# Reshaping a nanobody against a Glomeraceae EF-hand protein

The starting design is a 118-residue nanobody modelled against a largely helical surface of an EF-hand domain-containing protein from Glomeraceae. All structures and binding outcomes here are computed, and none is measured. Numbering runs sequentially along each chain and follows no antibody scheme.

Target sequence, possibly a single domain: MSLNNNNISNDDENFLKDFLKDFYRQIIKIENYKKIENILIDWIKDYFIIKEKNSLMILQLMENHEEKENWFSSLIGFFYEFDIDDNNIMDKNKSLNFYLLSINNYKDKKLNSMYQLLNIIISKYLLSFYYYKDIISL

Starting nanobody: QVQLVESGGGLVQAGGSLRLSCVVSGSVSSDDLFGWYRQAPGKQRELVAAIISIDFTEYVDSVKGRFTISKDNAKKTVYLQMNSLKPEDTADYFCNLFDLSGPDYEVWGQGTQVTVSS

In silico complex, binder last:
Amino acid sequence: MSLNNNNISNDDENFLKDFLKDFYRQIIKIENYKKIENILIDWIKDYFIIKEKNSLMILQLMENHEEKENWFSSLIGFFYEFDIDDNNIMDKNKSLNFYLLSINNYKDKKLNSMYQLLNIIISKYLLSFYYYKDIISL
Amino acid sequence: QVQLVESGGGLVQAGGSLRLSCVVSGSVSSDDLFGWYRQAPGKQRELVAAIISIDFTEYVDSVKGRFTISKDNAKKTVYLQMNSLKPEDTADYFCNLFDLSGPDYEVWGQGTQVTVSS
């Protein structure tokens, strides 16, 4: 049970922050963009199994977070781009909008957190992979 | 353990320049994310600039075109070149390392004071 009436617990908050940092660590190491989708999807599946987390619950925690747009829009977009655990949530237009949200927001807002910077960097990487797939499919 | 030691702060007239240095002791990765933050009296700490590589830098809008972040991997040093300084740049400046491979995710220096007189 959360200690505040309508927000996530401190343990859940710390998990989301660690997940963002760990996802950043994975994405910056990737050299083979042809396999990047499978590498990241497999990594997330293993990460949630090890941490005993449910992917839909984590998506809900991120979407209900007060810093959803500034810290987690990259990860939220990724969950909508891919069907990680067969949840039937795939929505590529929504995914694109979330990636662009973090990038557009930093142009208009003061950066005040390393989590915001990680979110922007991740969104730029994921957006570049998104457009690369479109180029190849032509 | 990784430690960060800032230097190069001081008193400067508006329009002047300073170069901050952040010397890193210990083991670091070329993929580590470094940042310069600042905190003015009574204000929250804010990101100023960040760098992964020469091709991946970010700046807060208020310093774009005036400040340049860079790093020298051989010297294990991160720099912040500050030009055209303004009184609103007065703050304590902190070097930060986002160390994703160590037991602690963030490492902070002790800070260096920059004062810009009008």

The binder's CDR1 residue Leu33 and its framework residues Tyr37 and Leu47 cover a hydrophobic patch formed by target Leu111, Met114 and Leu117. In CDR2, Ala50 meets target Leu117, Ile52 meets Tyr24, and Phe56 lies on Ile121 and Tyr125, while Glu58 touches Leu117 and forms a salt bridge with Lys124. In CDR3, Phe98 spans target Lys21 and Met114, and Leu100 rests on Tyr24 while making a backbone hydrogen bond to Arg25.

Each mutant is built from the best design so far and compared with it.

## CDR1 and CDR3, from the hydrophobic patch to Arg25

Binder Leu33 sits against target Met114 and Leu117, while Tyr105 in CDR3 has no steady contact. True or false: would L33P + Y105F cost the binder some of its binding?

False; predicted binding is retained, and the starting design stays. Pro33 only grazes the target, but Phe105 settles against target Lys21 and Arg25. The pose shifts, with binder Leu47 moving from target Leu117 to Ser113 and Met114. Gains and losses may simply cancel.

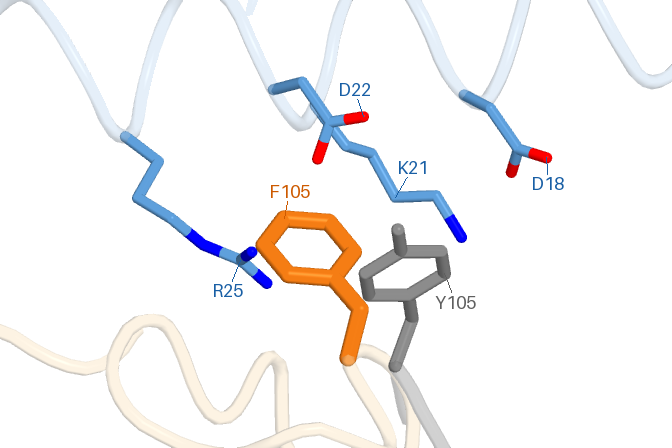
Y105F near target Asp18, Lys21, Asp22 and Arg25, with the old side chain gray, the new one orange and target residues blue. Only one of the repeated predictions is pictured each time, with dashes for its possible hydrogen bonds; only those that persist from model to model count as bonds in the text.

Binder Phe98 bridges target Lys21 and Met114, and Ser101 brushes Arg25. Does F98I + S101L weaken the interaction?

Yes, it is predicted to, and the complex no longer has a reliable pose. Isoleucine may lack the reach and flat face with which the ring joins two target residues, although Leu101 could share the blame.

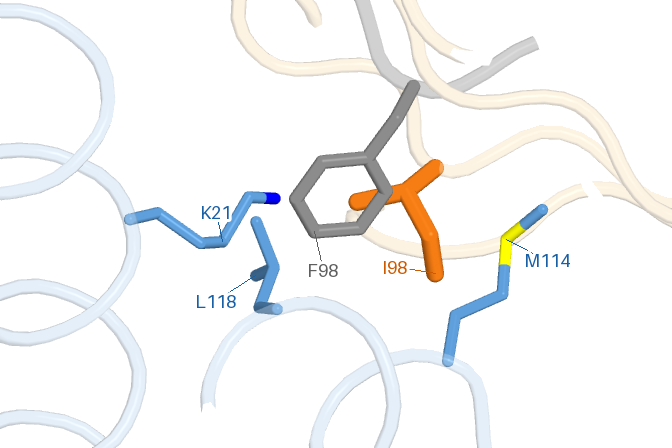
F98I beside target Lys21, Met114 and Leu118.

Binder Ser101, with its faint contact to target Arg25, is next changed alone. Would S101E be expected to raise or lower binding?

Neither; it would likely leave binding unchanged. Glu101 does form a salt bridge with target Arg25, but such a pair may gain little more than it pays to shed water.

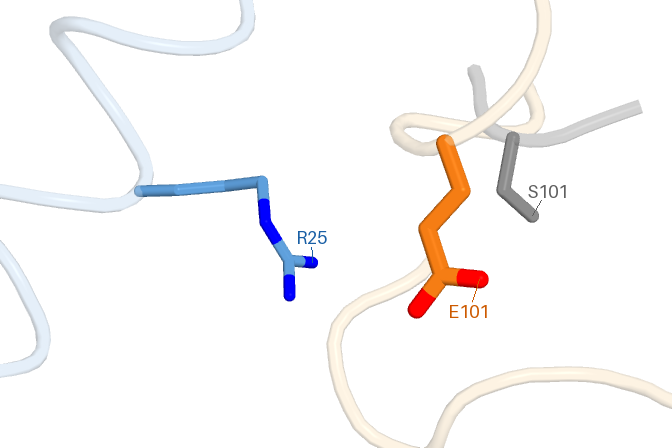
S101E beside target Arg25, with the old binder laid onto the new pose.

Binder Leu33 leans on target Met114 and Leu117. Is its isomer, introduced by L33I, likely to hurt the interaction?

No, the predicted interaction stays about the same. Ile33 keeps target Leu117 and exchanges Met114 for Tyr24 and Leu118, while binder Asp31 gains a backbone hydrogen bond to Tyr24. This hydrophobic site seems to accept either branching pattern.

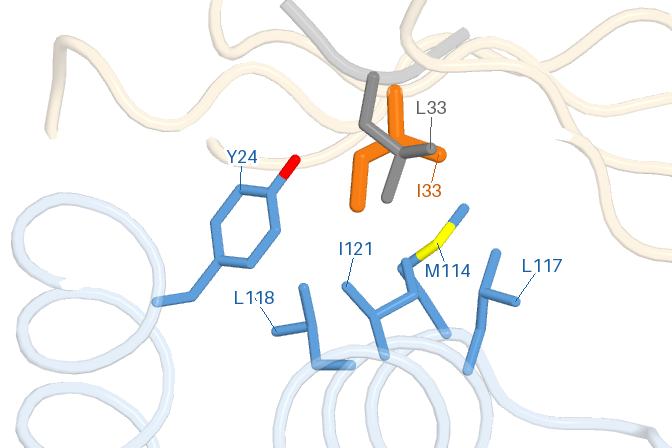
L33I among target Tyr24, Met114, Leu117, Leu118 and Ile121.

Binder Leu33 and Phe98 both touch target Met114, with Leu33 also reaching Leu117 and Phe98 reaching Lys21. Say we engineer in L33Y + F98M: gain, loss or no real change?

A predicted loss, with no dependable placement of the binder. The mutant adds a bulky ring at one position and removes one at the other, and this result alone cannot separate the two.

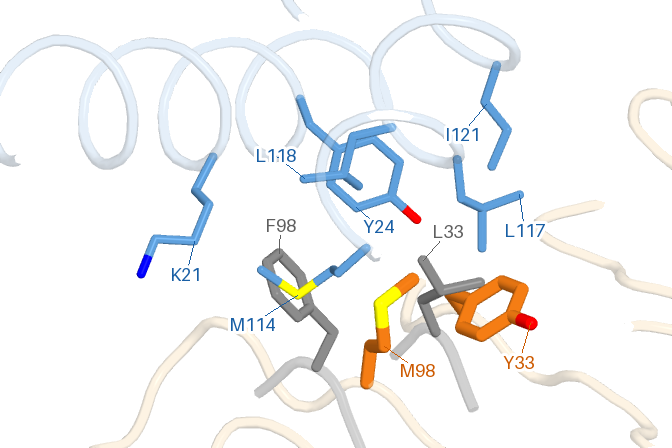
L33Y + F98M near target Lys21, Tyr24, Met114, Leu117, Leu118 and Ile121.

Now only binder Leu33, on target Met114 and Leu117, is replaced. With L33Y, is binding tightened or loosened?

Loosened, by the look of the prediction, and again the pose is uncertain. Tyrosine is thus enough to do harm, which leaves the effect of Met98 unknown. Since proline and isoleucine are tolerated here, the large ring with its polar tip probably fits poorly against the patch.

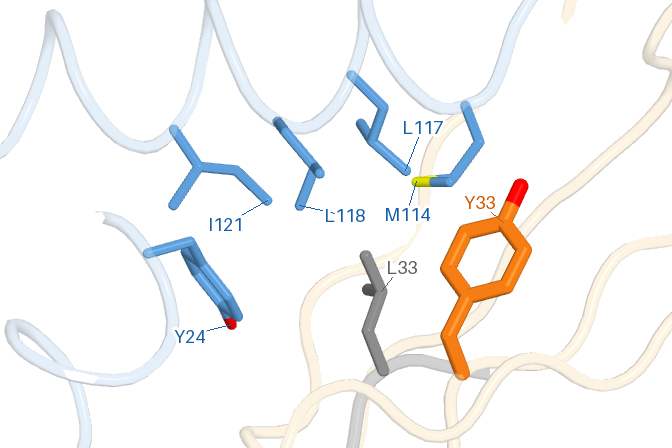
L33Y among target Tyr24, Met114, Leu117, Leu118 and Ile121.

## Along the CDR3 loop

Binder Ser101 lies just within reach of target Arg25. True or false: would S101K cost some binding?

False; modelled binding holds, and the starting design remains the reference. Lys101 hardly meets the arginine, and its flexible chain can presumably keep the like charges apart. With serine, glutamate and lysine faring alike, charge seems to matter little here.

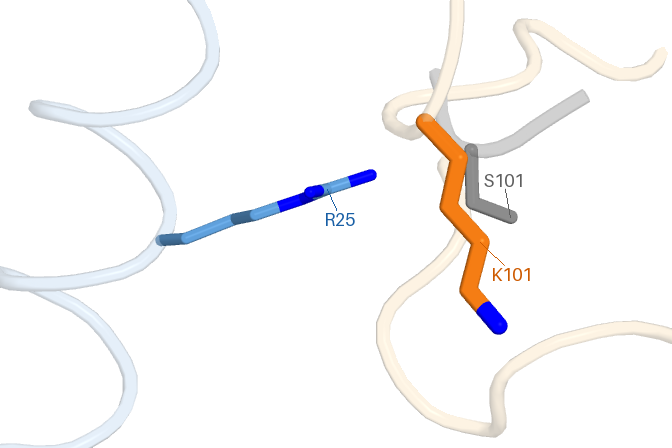
S101K beside target Arg25, with the old binder laid onto the new pose.

Binder Asp99, between the contacting residues Phe98 and Leu100, has no lasting contact of its own. Does D99S weaken the interaction?

No, the predicted interaction tightens greatly, and this becomes the best design so far. Ser99 makes a backbone hydrogen bond to target Lys21. Binder Ala50 moves from target Leu117 to Met114, while Leu33 lets go of Leu117 and Phe56 of Tyr125. A backbone bond needs no serine hydroxyl, so the benefit may come from removing a charged side chain that keeps the loop from seating well.

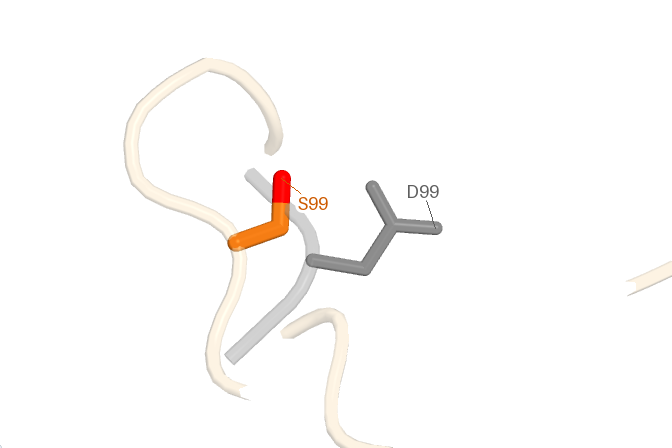
D99S, with the old binder laid onto the new pose and no target residue close enough to draw.

Binder Glu106, late in CDR3, only skims target Met114. Would adding E106Q to the Ser99 design be expected to raise or lower binding?

Lower it sharply, most likely, so Glu106 stays. Gln106 skims the methionine just as lightly, but binder Phe98 loses target Lys21 and Tyr115, and Ala50 slips back from Met114 to Leu117. New contacts from binder Glu58 to target Lys124 and Asp61 to Lys107 do not compensate. Direct contacts at 106 do not explain the drop; the charge may help position CDR3.

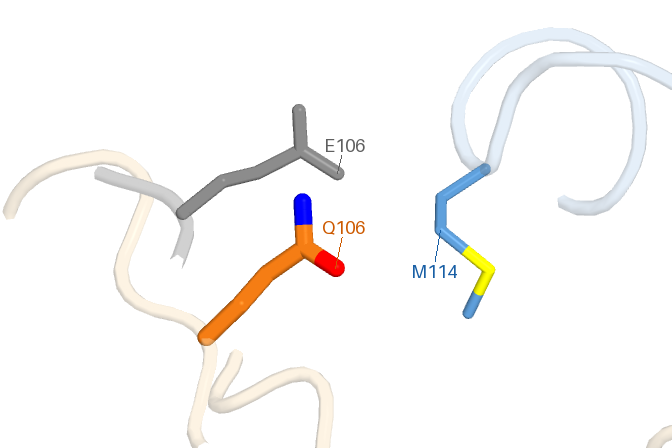
E106Q beside target Met114.

## CDR2 and its surroundings

Binder Ile52 nestles against target Tyr24 and Ile121. Is I52L likely to hurt the interaction?

No, it is predicted to help, and it is carried forward. Leu52 touches the same two residues, and binder Val60 now meets target Leu111. Moving the branch point away from the backbone may let the binder sit more comfortably, though the contacts give no firm explanation.

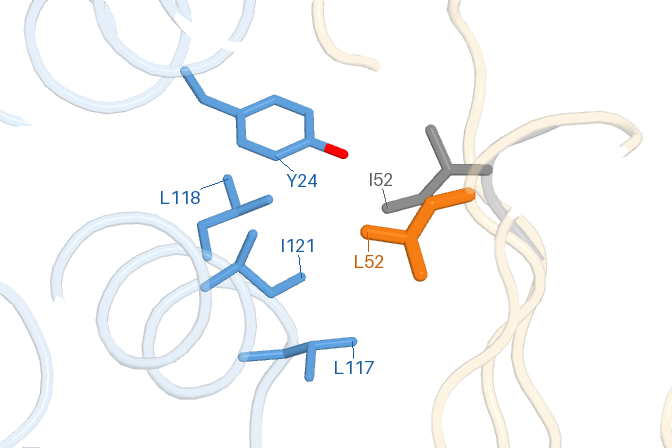
I52L among target Tyr24, Leu117, Leu118 and Ile121.

Binder Leu33 now rests on target Met114 and Phe56 on Ile121, while Val28 in CDR1 and Ile54 in CDR2 make no steady contact. Say we introduce V28T + L33I + I54G + F56R: gain, loss or no real change?

A predicted gain, and all four changes are kept. Ile33 holds target Met114, and Arg56 lies on Ile121, presumably using the hydrocarbon part of its chain. Thr28 and Gly54 remain out of contact. Shedding unused hydrophobic surface might help, but the contacts do not account for the gain, and no single change can claim it.

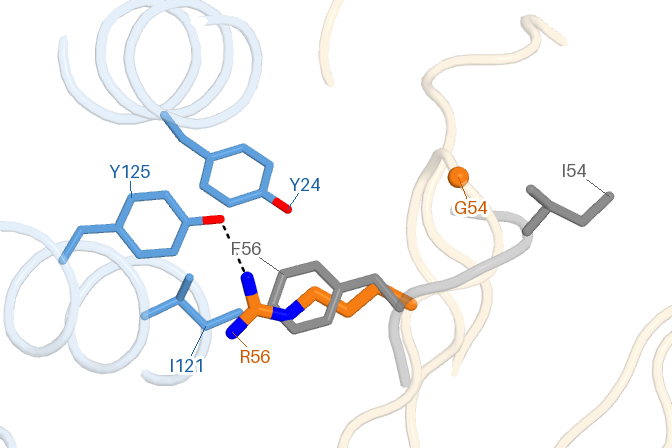
F56R + I54G near target Tyr24, Ile121 and Tyr125.

Binder Ser53 just grazes target Ile28. With S53V, is binding tightened or loosened?

Seemingly neither, in the model, so serine stays. Val53 fits against target Ile28, a sensible hydrophobic pairing but perhaps too small or peripheral to matter.

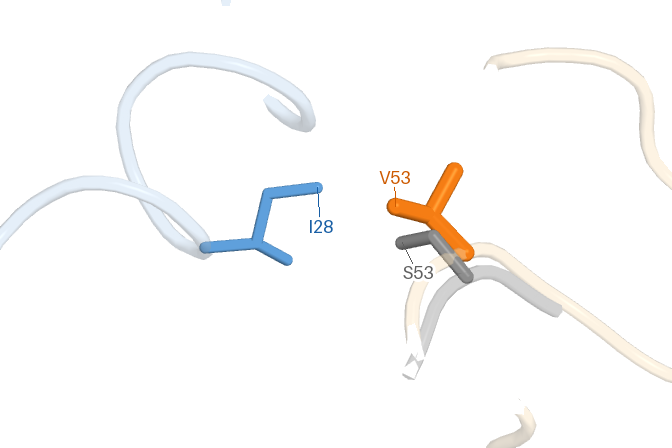
S53V beside target Ile28.

## CDR2 and CDR3 across both target segments

Binder Tyr59 makes a backbone hydrogen bond to target Tyr106. Phe98 contacts target Lys21, Met114, Tyr115 and Leu118, Leu100 covers Lys21, Tyr24 and Arg25, and Ser101 brushes Arg25. True or false: would Y59L + F98W + L100P + S101I cost binding?

True; the predicted loss is large. Trp98 keeps the old ring's partners and Ile101 meets target Arg25, but Pro100 retains only Tyr24, and Leu59 loses the bond to Tyr106. The hydrogen bonds from binder Ser99 to target Lys21 and from Tyr37 to the Met114 backbone also vanish, despite new salt bridges elsewhere. Proline, which constrains the backbone, may distort CDR3, but none of these changes is tested alone.

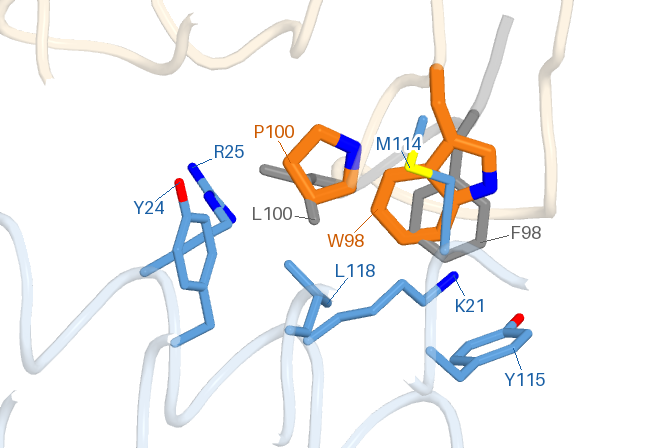
F98W + L100P near target Lys21, Tyr24, Arg25, Met114, Tyr115 and Leu118.

Binder Leu52 now only lightly touches target Tyr24, Leu118 and Ile121. Phe98 spans target Lys21 and the Met114 patch, Ser99 bonds to Lys21, and Ser101 skims Arg25. Does L52M + F98L + S99L + S101G weaken the interaction?

Yes, severely, according to the prediction. Met52 rests on target Ile121, Leu99 keeps the backbone bond, and Gly101 still skims Arg25. Leu98 holds target Met114, Tyr115 and Leu118 but loses Lys21. That shorter reach is a plausible cause, as is a loop made more flexible by glycine, and the mutant cannot distinguish them.

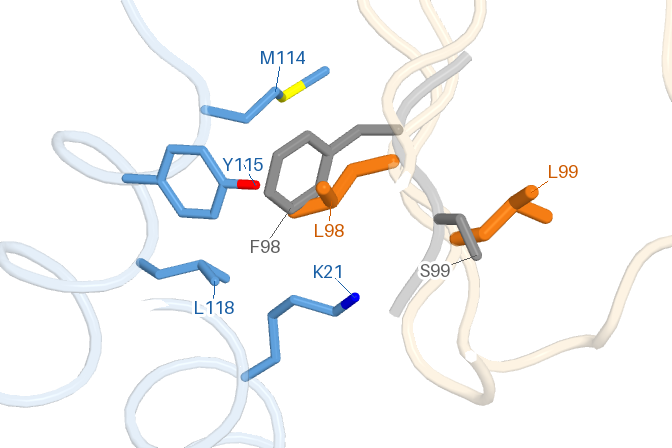
F98L + S99L near target Lys21, Met114, Tyr115 and Leu118.

## Around Lys21, Tyr24 and Arg25

Binder Asp31 in CDR1 forms a salt bridge with target Arg25. Would D31S be expected to raise or lower binding?

Neither; predicted binding is about level, and aspartate stays. Ser31 has no steady contact, so this salt bridge appears to contribute little, much like the one made from position 101.

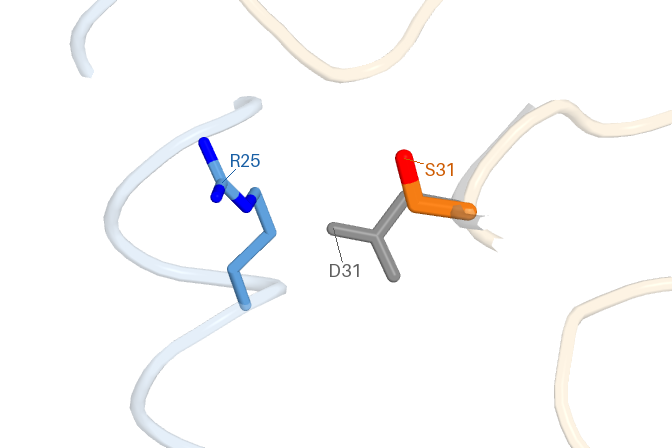
D31S beside target Arg25.

Binder Ile33 touches target Met114, and Gly54 is out of contact. In CDR3, Gly102 grazes target Asp18 and Lys21, and Asp104 grazes Lys21. Is I33A + G54E + G102I + D104N likely to hurt the interaction?

No, the modelled interaction stays much the same, and the changes are not kept. Ala33 and Glu54 have no steady contacts, while Ile102 makes a backbone hydrogen bond to target Lys21 and Asn104 bonds to Asn14. Binder Leu52 and Leu100 gain hydrophobic contacts, but binder Lys43 approaches the like charge of target Lys110. These effects may offset each other.

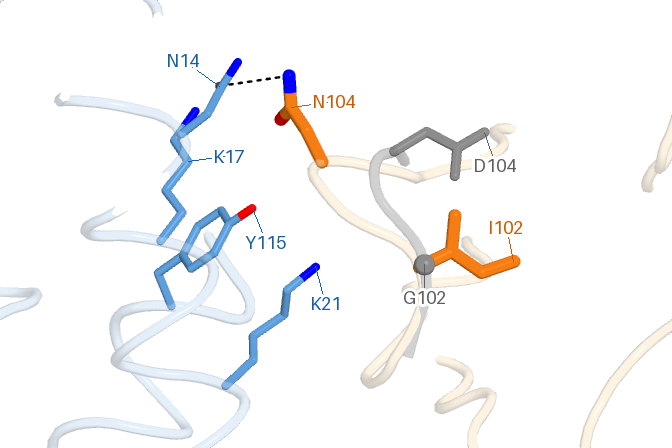
D104N + G102I near target Asn14, Lys17, Lys21 and Tyr115.

Binder Asp31 pairs with target Arg25, and Gly102 lies at the fringe of Asp18 and Lys21. Say we make D31E + G102R: gain, loss or no real change?

A predicted gain, giving a new best design so far. Glu31 keeps the salt bridge, and Arg102 adds a backbone hydrogen bond to target Lys21. Ile102 makes that bond too, in a mutant with no net gain, so the bond may not be the whole story. Glutamate's longer reach or a stiffer loop could contribute, but neither change is isolated.

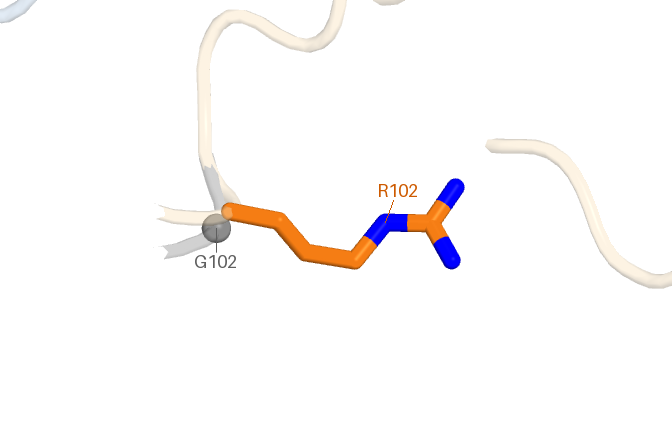
G102R, with no target residue close enough to draw.

Binder Leu52 makes only glancing contact with target Tyr24 and Ile121. With L52F, is binding tightened or loosened?

Seemingly neither, as computed, so leucine stays. Phe52 presses on target Tyr24, Leu117 and Ile121, while binder Tyr37 loses Asn112. The site appears to have room for a ring without rewarding the extra bulk.

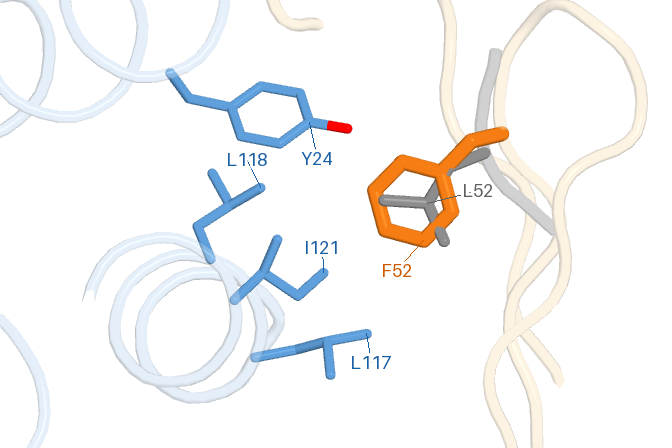
L52F among target Tyr24, Leu117, Leu118 and Ile121.

## What the target asks of a binder

The best design overall carries V28T + D31E + L33I + I52L + I54G + F56R + D99S + G102R. It has a confidently modelled interface and is predicted to bind far better than the start.

Final nanobody: QVQLVESGGGLVQAGGSLRLSCVVSGSTSSEDIFGWYRQAPGKQRELVAAILSGDRTEYVDSVKGRFTISKDNAKKTVYLQMNSLKPEDTADYFCNLFSLSRPDYEVWGQGTQVTVSS

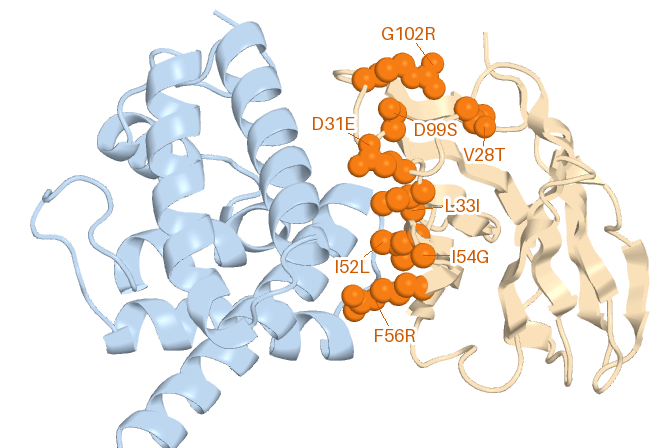
The whole final complex, with the target pale blue, the binder pale orange and the side chains that differ from the start as orange spheres.

The predictions favor hydrophobic cover around target Met114, supplied by binder Ile33, Tyr37, Ala50 and Phe98, with Leu47 and Val60 extending it to target Leu111. Backbone hydrogen bonds accompany this packing, linking binder Tyr37 to target Met114, Leu47 to Leu111 and Tyr59 to Tyr106. Position 33 suits a modest aliphatic side chain. Position 52 favors leucine over isoleucine and also accepts phenylalanine.

In CDR3, the predictions favor Phe98 spanning target Lys21 and the hydrophobic patch, Leu100 lying across Lys21, Tyr24 and Arg25, and backbone bonds to Lys21 from positions 99 and 102. Serine at 99 and the acidic side chain at 106 are both worth keeping. Salt bridges to target Arg25 seem optional.

The clearest things to avoid are tyrosine at 33, aspartate at 99 and glutamine at 106. Replacing Phe98 or putting proline at 100 also looks risky, though those changes appear only in combinations.